The binder covered a largely hydrophobic surface of V-type ATP synthase subunit F from Candidatus Desantisbacteria, where strands flanked by helices and loops presented leucines, isoleucines, valines and phenylalanines.

Target sequence: MNKVAVIGVESSVLVFKFLNVDVFPVKDARGCVEVLRKIIGKYSIIFIDELFIDEASSLISESDRDIAMTIIPLPLQGRSSGNAVKRIKDFIRKAMGISVS

The starting design was a 92-residue minibinder with three helices: SKKEVKKMVDEFKKKKDDLLEAHEKVKQLLRRRRRGDRSVTSDDIEEAFERFLERFISFESPVKFINGVPKSDDGVDDKEFLEALKEELKEN

A model of the two together, with the target as the first chain:
Amino acid sequence: MNKVAVIGVESSVLVFKFLNVDVFPVKDARGCVEVLRKIIGKYSIIFIDELFIDEASSLISESDRDIAMTIIPLPLQGRSSGNAVKRIKDFIRKAMGISVS
Amino acid sequence: SKKEVKKMVDEFKKKKDDLLEAHEKVKQLLRRRRRGDRSVTSDDIEEAFERFLERFISFESPVKFINGVPKSDDGVDDKEFLEALKEELKEN
């Protein structure tokens, strides 16, 4: 079983099949949320198209309480906005705070 | 050429595996610290985070290239983040 998954528009995610990454093609942000709800907790890392991050924000926030897995946005269709790095930094800060408390 | 494409795919796969390994190390150290393992130092955690972030940036680069996303100066922001992380780890 692969430990990494990617959710995105089909043409933008096909290359990941060559990387032993489970690929979940979707047509839009609603489809992304539907898939994410089904697979959350089954992978160590889940990549999603960063254009879908706003729609998925509540599920992403729920996942932040579990250090066993990380959801990371990728710039699959557009300019990098730095959201992935910011989210990784925010997740790590939160995990460190939980560890101290 | 097909040989060049295969080489790129093999490098990309290695970057994915390196990222996953670095992620597992961060999780291992955080889990041990949460359980009270005092042998896990702030330096250990800082090093694991630096490696994870470096591996992510390395992995993201071919994603941007393959999907036609222009490379940006995202790396400049990483120095500021690493310094901030070091400061927070000193508090712990």

All structures and outcomes here reflect how a structure prediction model saw the interface, and none was measured in a laboratory. Each round was compared with the parent sequence, the best design up to that point, and its mutations were carried forward only if they improved on it.

Round 1 put tyrosine in place of the binder's Asn67, and predicted affinity rose. On helix 2, the asparagine had rested against target Leu76. The tyrosine kept that contact, reached target Ser12, Val15 and Phe16, and hydrogen-bonded to the Ser12 backbone. A large ring with a polar tip probably suited this greasy patch with its accessible backbone. Tyr67 entered the parent sequence.

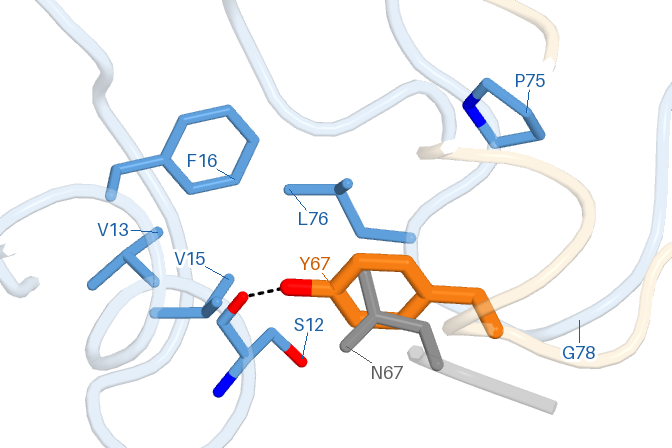
Tyrosine (orange) in place of Asn67 (gray), with target residues in blue, including Ser12, Val15, Phe16 and Leu76. Throughout, dashed lines are the polar contacts of just the one model drawn; the description keeps to bonds found in a majority of the models.

In round 2, with leucine in place of Phe12 and glutamine in place of Phe81, computed binding went up. Leu12 on helix 1 preserved the contact with target Leu19. On helix 3, Gln81 met target Val85, whereas the phenylalanine had lain against Lys89 and Arg93. Binder Phe49, Leu53 and Leu85 also gained contacts along that target helix. Both mutations were kept, though their contributions could not be separated.

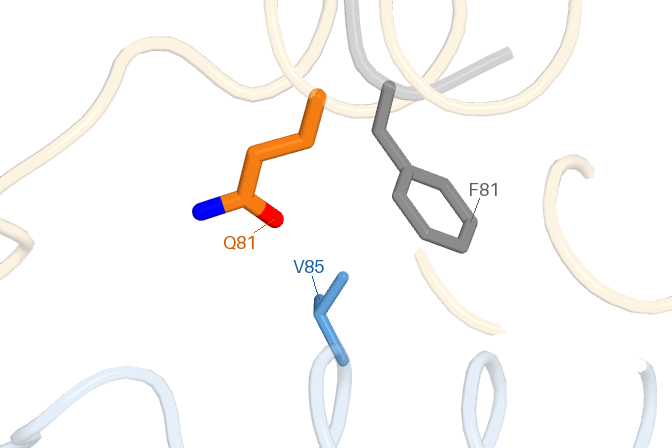
Glutamine in place of Phe81 near target Val85, with the old binder laid onto the new pose.

Round 3 tried isoleucine in place of Lys64, and predicted affinity fell sharply. The lysine, on helix 2, had only grazed target Pro75 and Ser80, and isoleucine settled against both. However, binder Tyr67 lost target Phe16, and binder Val69 lost Pro75 and Gly78. Closer packing at one position may have cost its neighbors their fit.

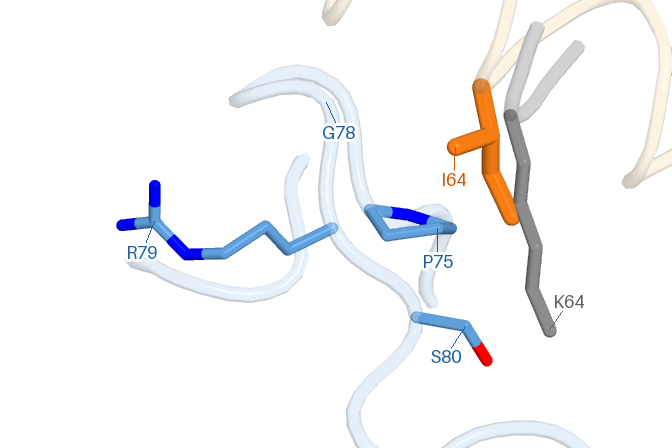
Isoleucine in place of Lys64, beside target Pro75, Gly78, Arg79 and Ser80.

Round 4 combined arginine in place of Leu12 with phenylalanine in place of Glu46, and computed binding went far down. Leu12 had leaned on target Leu19, while Glu46 on helix 2 had just brushed target Met96. The variant could not be placed reliably, so a penalty for bringing charge to a hydrophobic contact remained a guess.

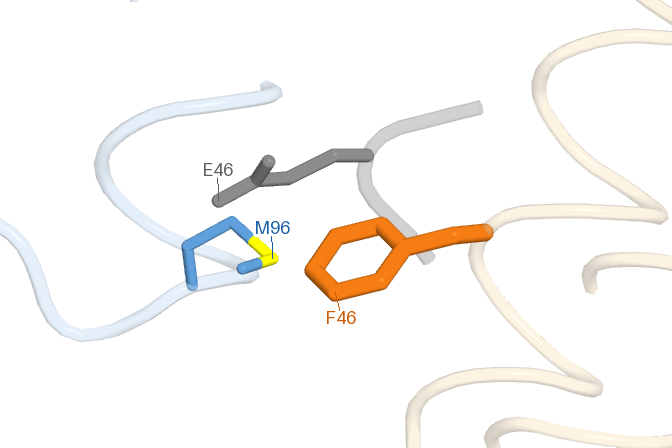
Phenylalanine in place of Glu46 near target Met96, with the variant laid onto the parent's pose.

Histidine in place of Gln81 and methionine in place of Leu85 left predicted affinity about the same in round 5. The old helix 3 residues had touched target Val85, Lys89 and Ile92, and neither replacement held a lasting contact, suggesting that these positions contributed little. The parent sequence stayed.

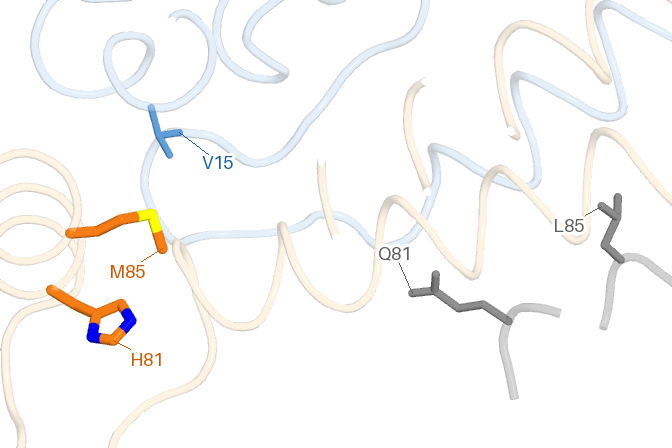
Methionine in place of Leu85 and histidine in place of Gln81, with target Val15 and the old binder laid onto the new pose.

Round 6 brought arginine in place of Leu30, serine in place of Tyr67, asparagine in place of Gly68 and tyrosine in place of Asp73. Predicted affinity decreased. The binder shifted, Arg30 hydrogen-bonded to the backbone of target Met96, and loop residues Asn68 and Tyr73 hardly engaged. Ser67 lacked the tyrosine's hydrogen bond and its reach to target Val15 and Phe16, a plausible cause given round 1.

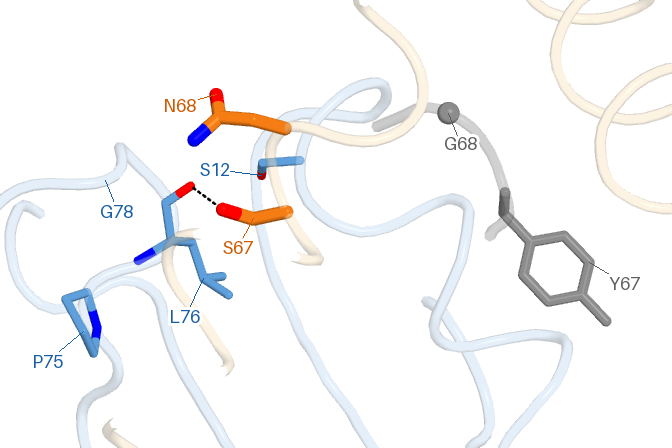
Serine in place of Tyr67 and asparagine in place of Gly68 near target Ser12, Leu76 and Gly78, with the old binder laid onto the new pose.

With tryptophan in place of binder Leu19 and isoleucine in place of Lys27, predicted affinity fell steeply in round 7. From helix 1, the leucine had sat against target Ile45 and Phe47, and the lysine had hydrogen-bonded to target Ser44 and the Ala68 backbone. Tryptophan may have crowded the strands, but no trustworthy structure emerged to show it.

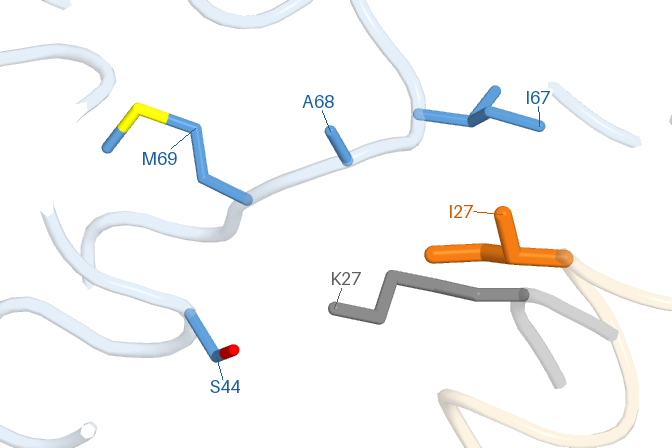
Isoleucine in place of Lys27 near target Ser44, Ile67 and Ala68, with the variant laid onto the parent's pose.

Round 8 introduced alanine in place of Leu20, aspartate in place of Leu53, leucine in place of Phe59 and glutamate in place of Asp73. Computed binding went down heavily, and the binder's placement became uncertain. Leu20 had covered target Lys3 and Val4, Leu53 target Ile88, and Phe59 target Phe47 and Leu74, while Asp73 was peripheral. Shrinking two hydrophobic side chains and charging a third probably removed too much packing.

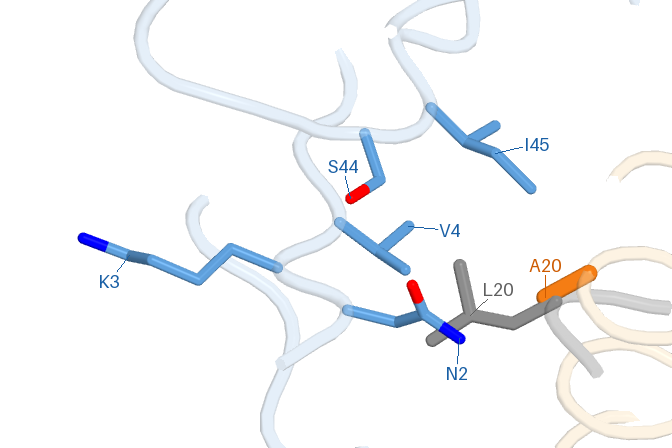
Alanine in place of Leu20, beside target Lys3, Val4, Ser44 and Ile45.

Round 9 tested serine in place of Lys13, arginine in place of Leu20, glutamate in place of Lys27 and histidine in place of Tyr67, and predicted affinity fell. Ser13 scarcely reached target Leu19, Arg20 lost target Lys3, and Glu27 made neither of the lysine's hydrogen bonds. His67 still bonded to target Ser12 but missed Val15 and Phe16. Any of these losses could have contributed.

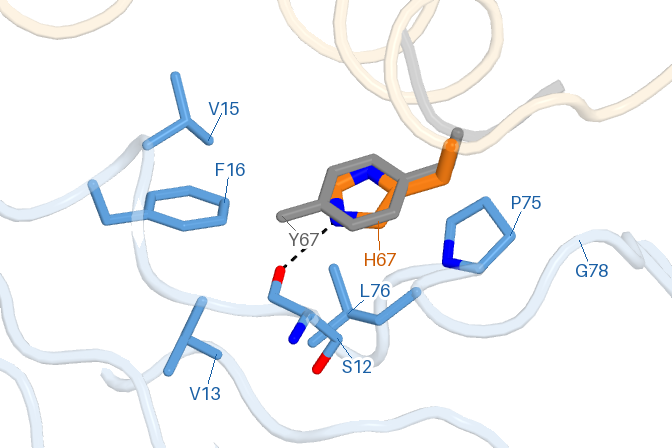
Histidine in place of Tyr67, beside target Ser12, Val15, Phe16 and Leu76.

Threonine in place of Ile66, in round 10, produced a large decrease in predicted affinity. Neither residue had a stable hold on the target, so direct contacts did not explain it. The binder did shift, hinting that this helix 2 isoleucine supported the binder's own shape.

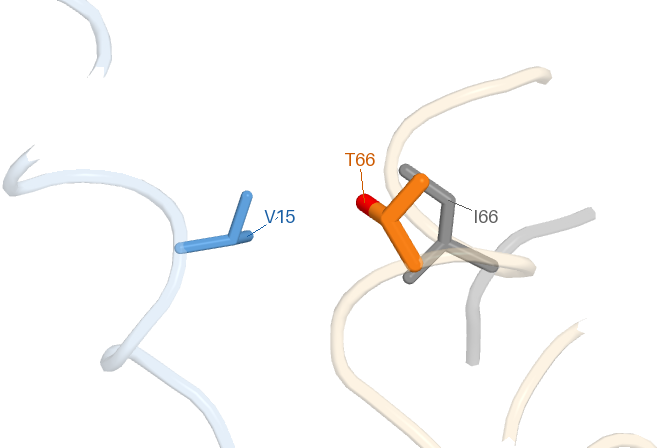
Threonine in place of Ile66, with target Val15.

Round 11 put isoleucine in place of Leu12, tyrosine in place of Arg31, glutamine in place of Pro70 and leucine in place of Asn92. Computed binding went down sharply. Ile12 still met target Leu19, Tyr31 pressed against target Ile67, and Gln70 stayed marginal. The binder's terminal residue let go of target Ile98, and its Glu24 and Lys27 lost hydrogen bonds to target Ser44. No single cause stood out.

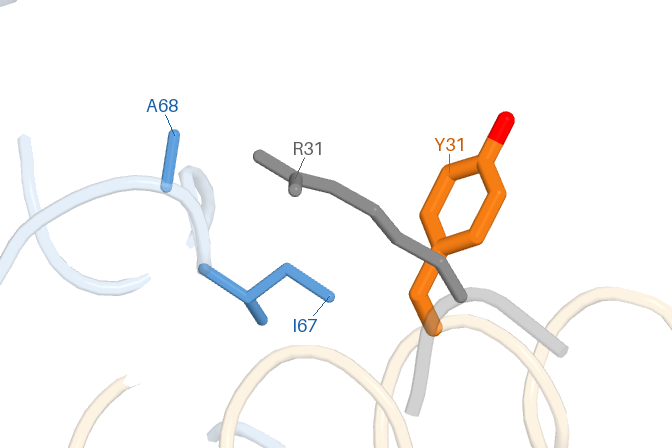
Tyrosine in place of Arg31, beside target Ile67 and Ala68.

In round 12, with threonine in place of Lys64 and tryptophan in place of binder Ala84, predicted affinity decreased. Thr64 lay against target Pro75, while Trp84 on helix 3 found no regular partner. The binder moved, and its Phe49 lost target Phe91 and Ala95. As in round 3, a closer contact at position 64 came with losses elsewhere.

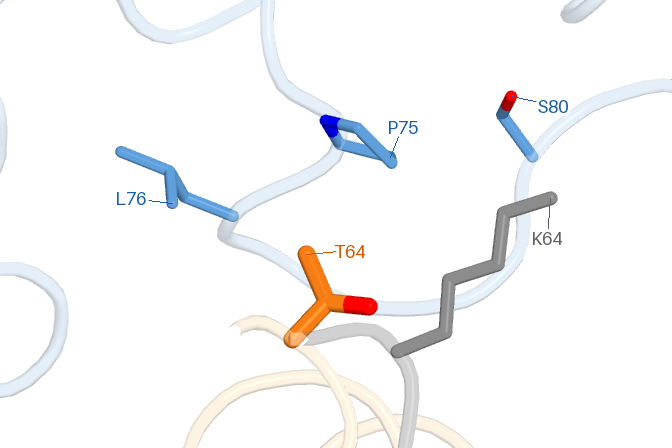
Threonine in place of Lys64, beside target Pro75, Leu76 and Ser80.

Round 13 combined isoleucine in place of Lys13, phenylalanine in place of Leu20, isoleucine in place of Arg31 and tyrosine in place of Phe49. Computed binding held roughly level. Ile13 kept target Leu19, Phe20 added target Ser44, Ile31 settled on target Ile67, and Tyr49 gave up target Met96. The extra hydrophobic surface on helix 1 brought no evident net benefit, and nothing was kept.

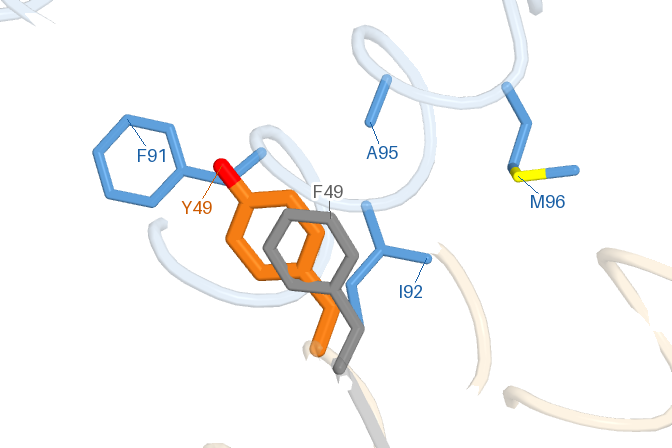
Tyrosine in place of Phe49, beside target Phe91, Ile92, Ala95 and Met96.

Valine in place of Leu20 left predicted affinity essentially unchanged in round 14. The shorter side chain retained target Lys3 but not Val4, so that contact seemed dispensable. The parent sequence kept its leucine.

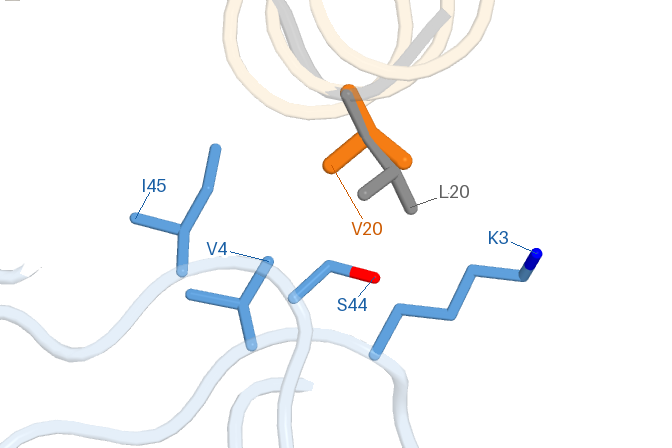
Valine in place of Leu20, beside target Lys3, Val4, Ser44 and Ile45.

Round 15 tried threonine in place of Val9, asparagine in place of Lys27, tyrosine in place of Phe49 and isoleucine in place of Val63, and predicted affinity increased. Both valines had made only glancing contact. Now Thr9 on helix 1 met target Phe18, and the longer Ile63 on helix 2 reached target Phe16. Asn27 gave up the lysine's hydrogen bonds, and Tyr49 held target Phe91, Ile92 and Ala95 but not Met96. Covering Phe16 and Phe18 may have outweighed the losses, although no mutation was tested alone. All four joined the parent sequence.

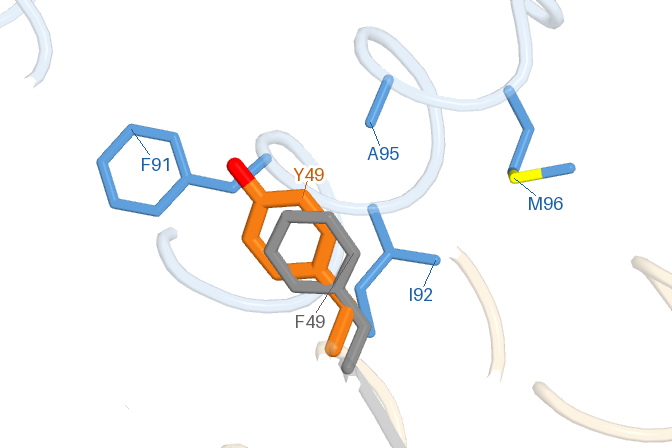
Tyrosine in place of Phe49, with target Phe91, Ile92, Ala95 and Met96.

In round 16, arginine in place of Lys13 and leucine in place of Tyr49 made little difference to computed binding. Arg13 added a hydrogen bond to the backbone of target Phe18, and Leu49 traded target Ile92 for Met96, suggesting that a ring was not essential there. Neither was carried forward.

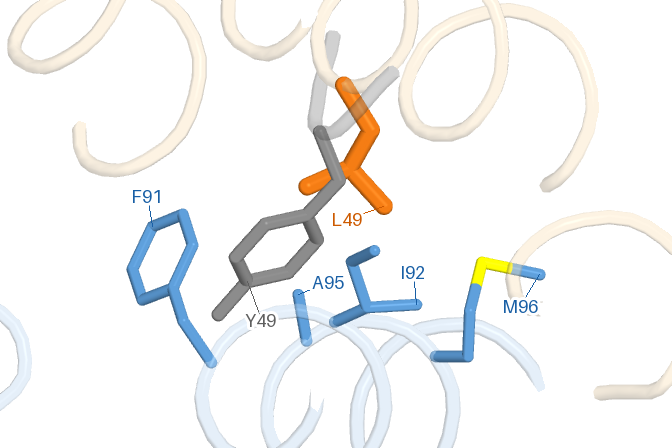
Leucine in place of Tyr49, beside target Phe91, Ile92, Ala95 and Met96.

Round 17 put arginine in place of Lys16, and predicted affinity fell. This helix 1 position kept its charge and its hydrogen bond to the backbone of target Leu19 but lost Val21, and binder Phe59 lost target Leu74. The slimmer lysine probably fitted this loop better than a broad guanidinium group.

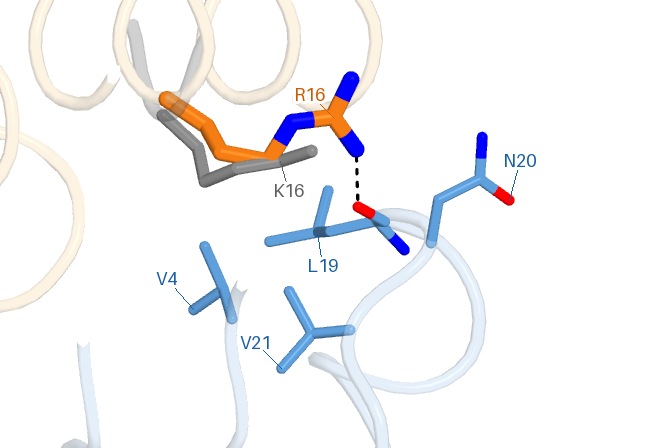
Arginine in place of Lys16, beside target Val4, Leu19, Asn20 and Val21.

Round 18 combined arginine in place of Lys16, phenylalanine in place of Ser42, tyrosine in place of Phe56 and glutamine in place of Glu88. Computed binding went far down. Arg16 again lost target Val21, Phe42 stayed unengaged, and Gln88 gave up the salt bridge to target Arg93. Tyr56 hydrogen-bonded to the backbone of target Pro73 but lost Leu74 and Val85. The drop exceeded that of Arg16 alone, perhaps through the missing salt bridge or a hydroxyl intruding on a hydrophobic pocket.

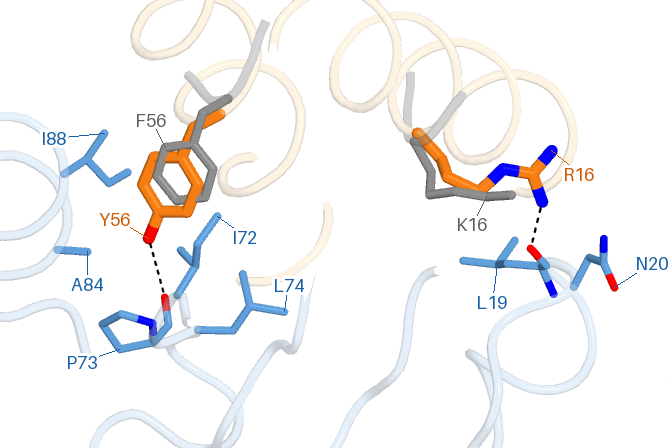
Tyrosine in place of Phe56 and arginine in place of Lys16, with target Leu19, Ile72, Pro73, Leu74 and Ile88.

The best design came from round 15, with predicted affinity far above the start and a confidently modelled interface. It carried Thr9, Leu12, Asn27, Tyr49, Ile63, Tyr67 and Gln81.

Final sequence: SKKEVKKMTDELKKKKDDLLEAHEKVNQLLRRRRRGDRSVTSDDIEEAYERFLERFISFESPIKFIYGVPKSDDGVDDKEQLEALKEELKEN

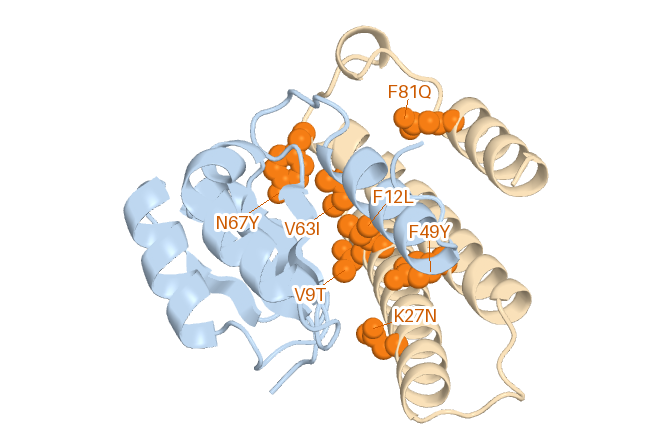
The final complex, with the target pale blue, the binder pale orange and side chains that differ from the start as orange spheres.

Overall, the predictions favored a broad hydrophobic face on the binder. On helix 2, Phe52, Leu53, Phe56 and Phe59 covered the region around target Phe47, Leu74 and Ile88, and position 49 accepted phenylalanine, tyrosine or leucine. Ile63 reached target Phe16, and Tyr67, the only gain traced to a single mutation, paired ring packing with a backbone hydrogen bond. On helix 1, the favored arrangement had Thr9 and Leu12 against target Phe18 and Leu19, lysine at 16, and the binder's Leu19 and His23 on the strands. Binder positions 13, 20, 27, 81 and 85 appeared more forgiving.

The predictions disfavored arginine at binder position 16, isoleucine at 64 and threonine at 66, each tested alone. Less certainly, because these came in combinations, they argued against charge at 12 or 53, extra bulk at 19, a hydroxyl at 56 and smaller side chains at 59 or 67.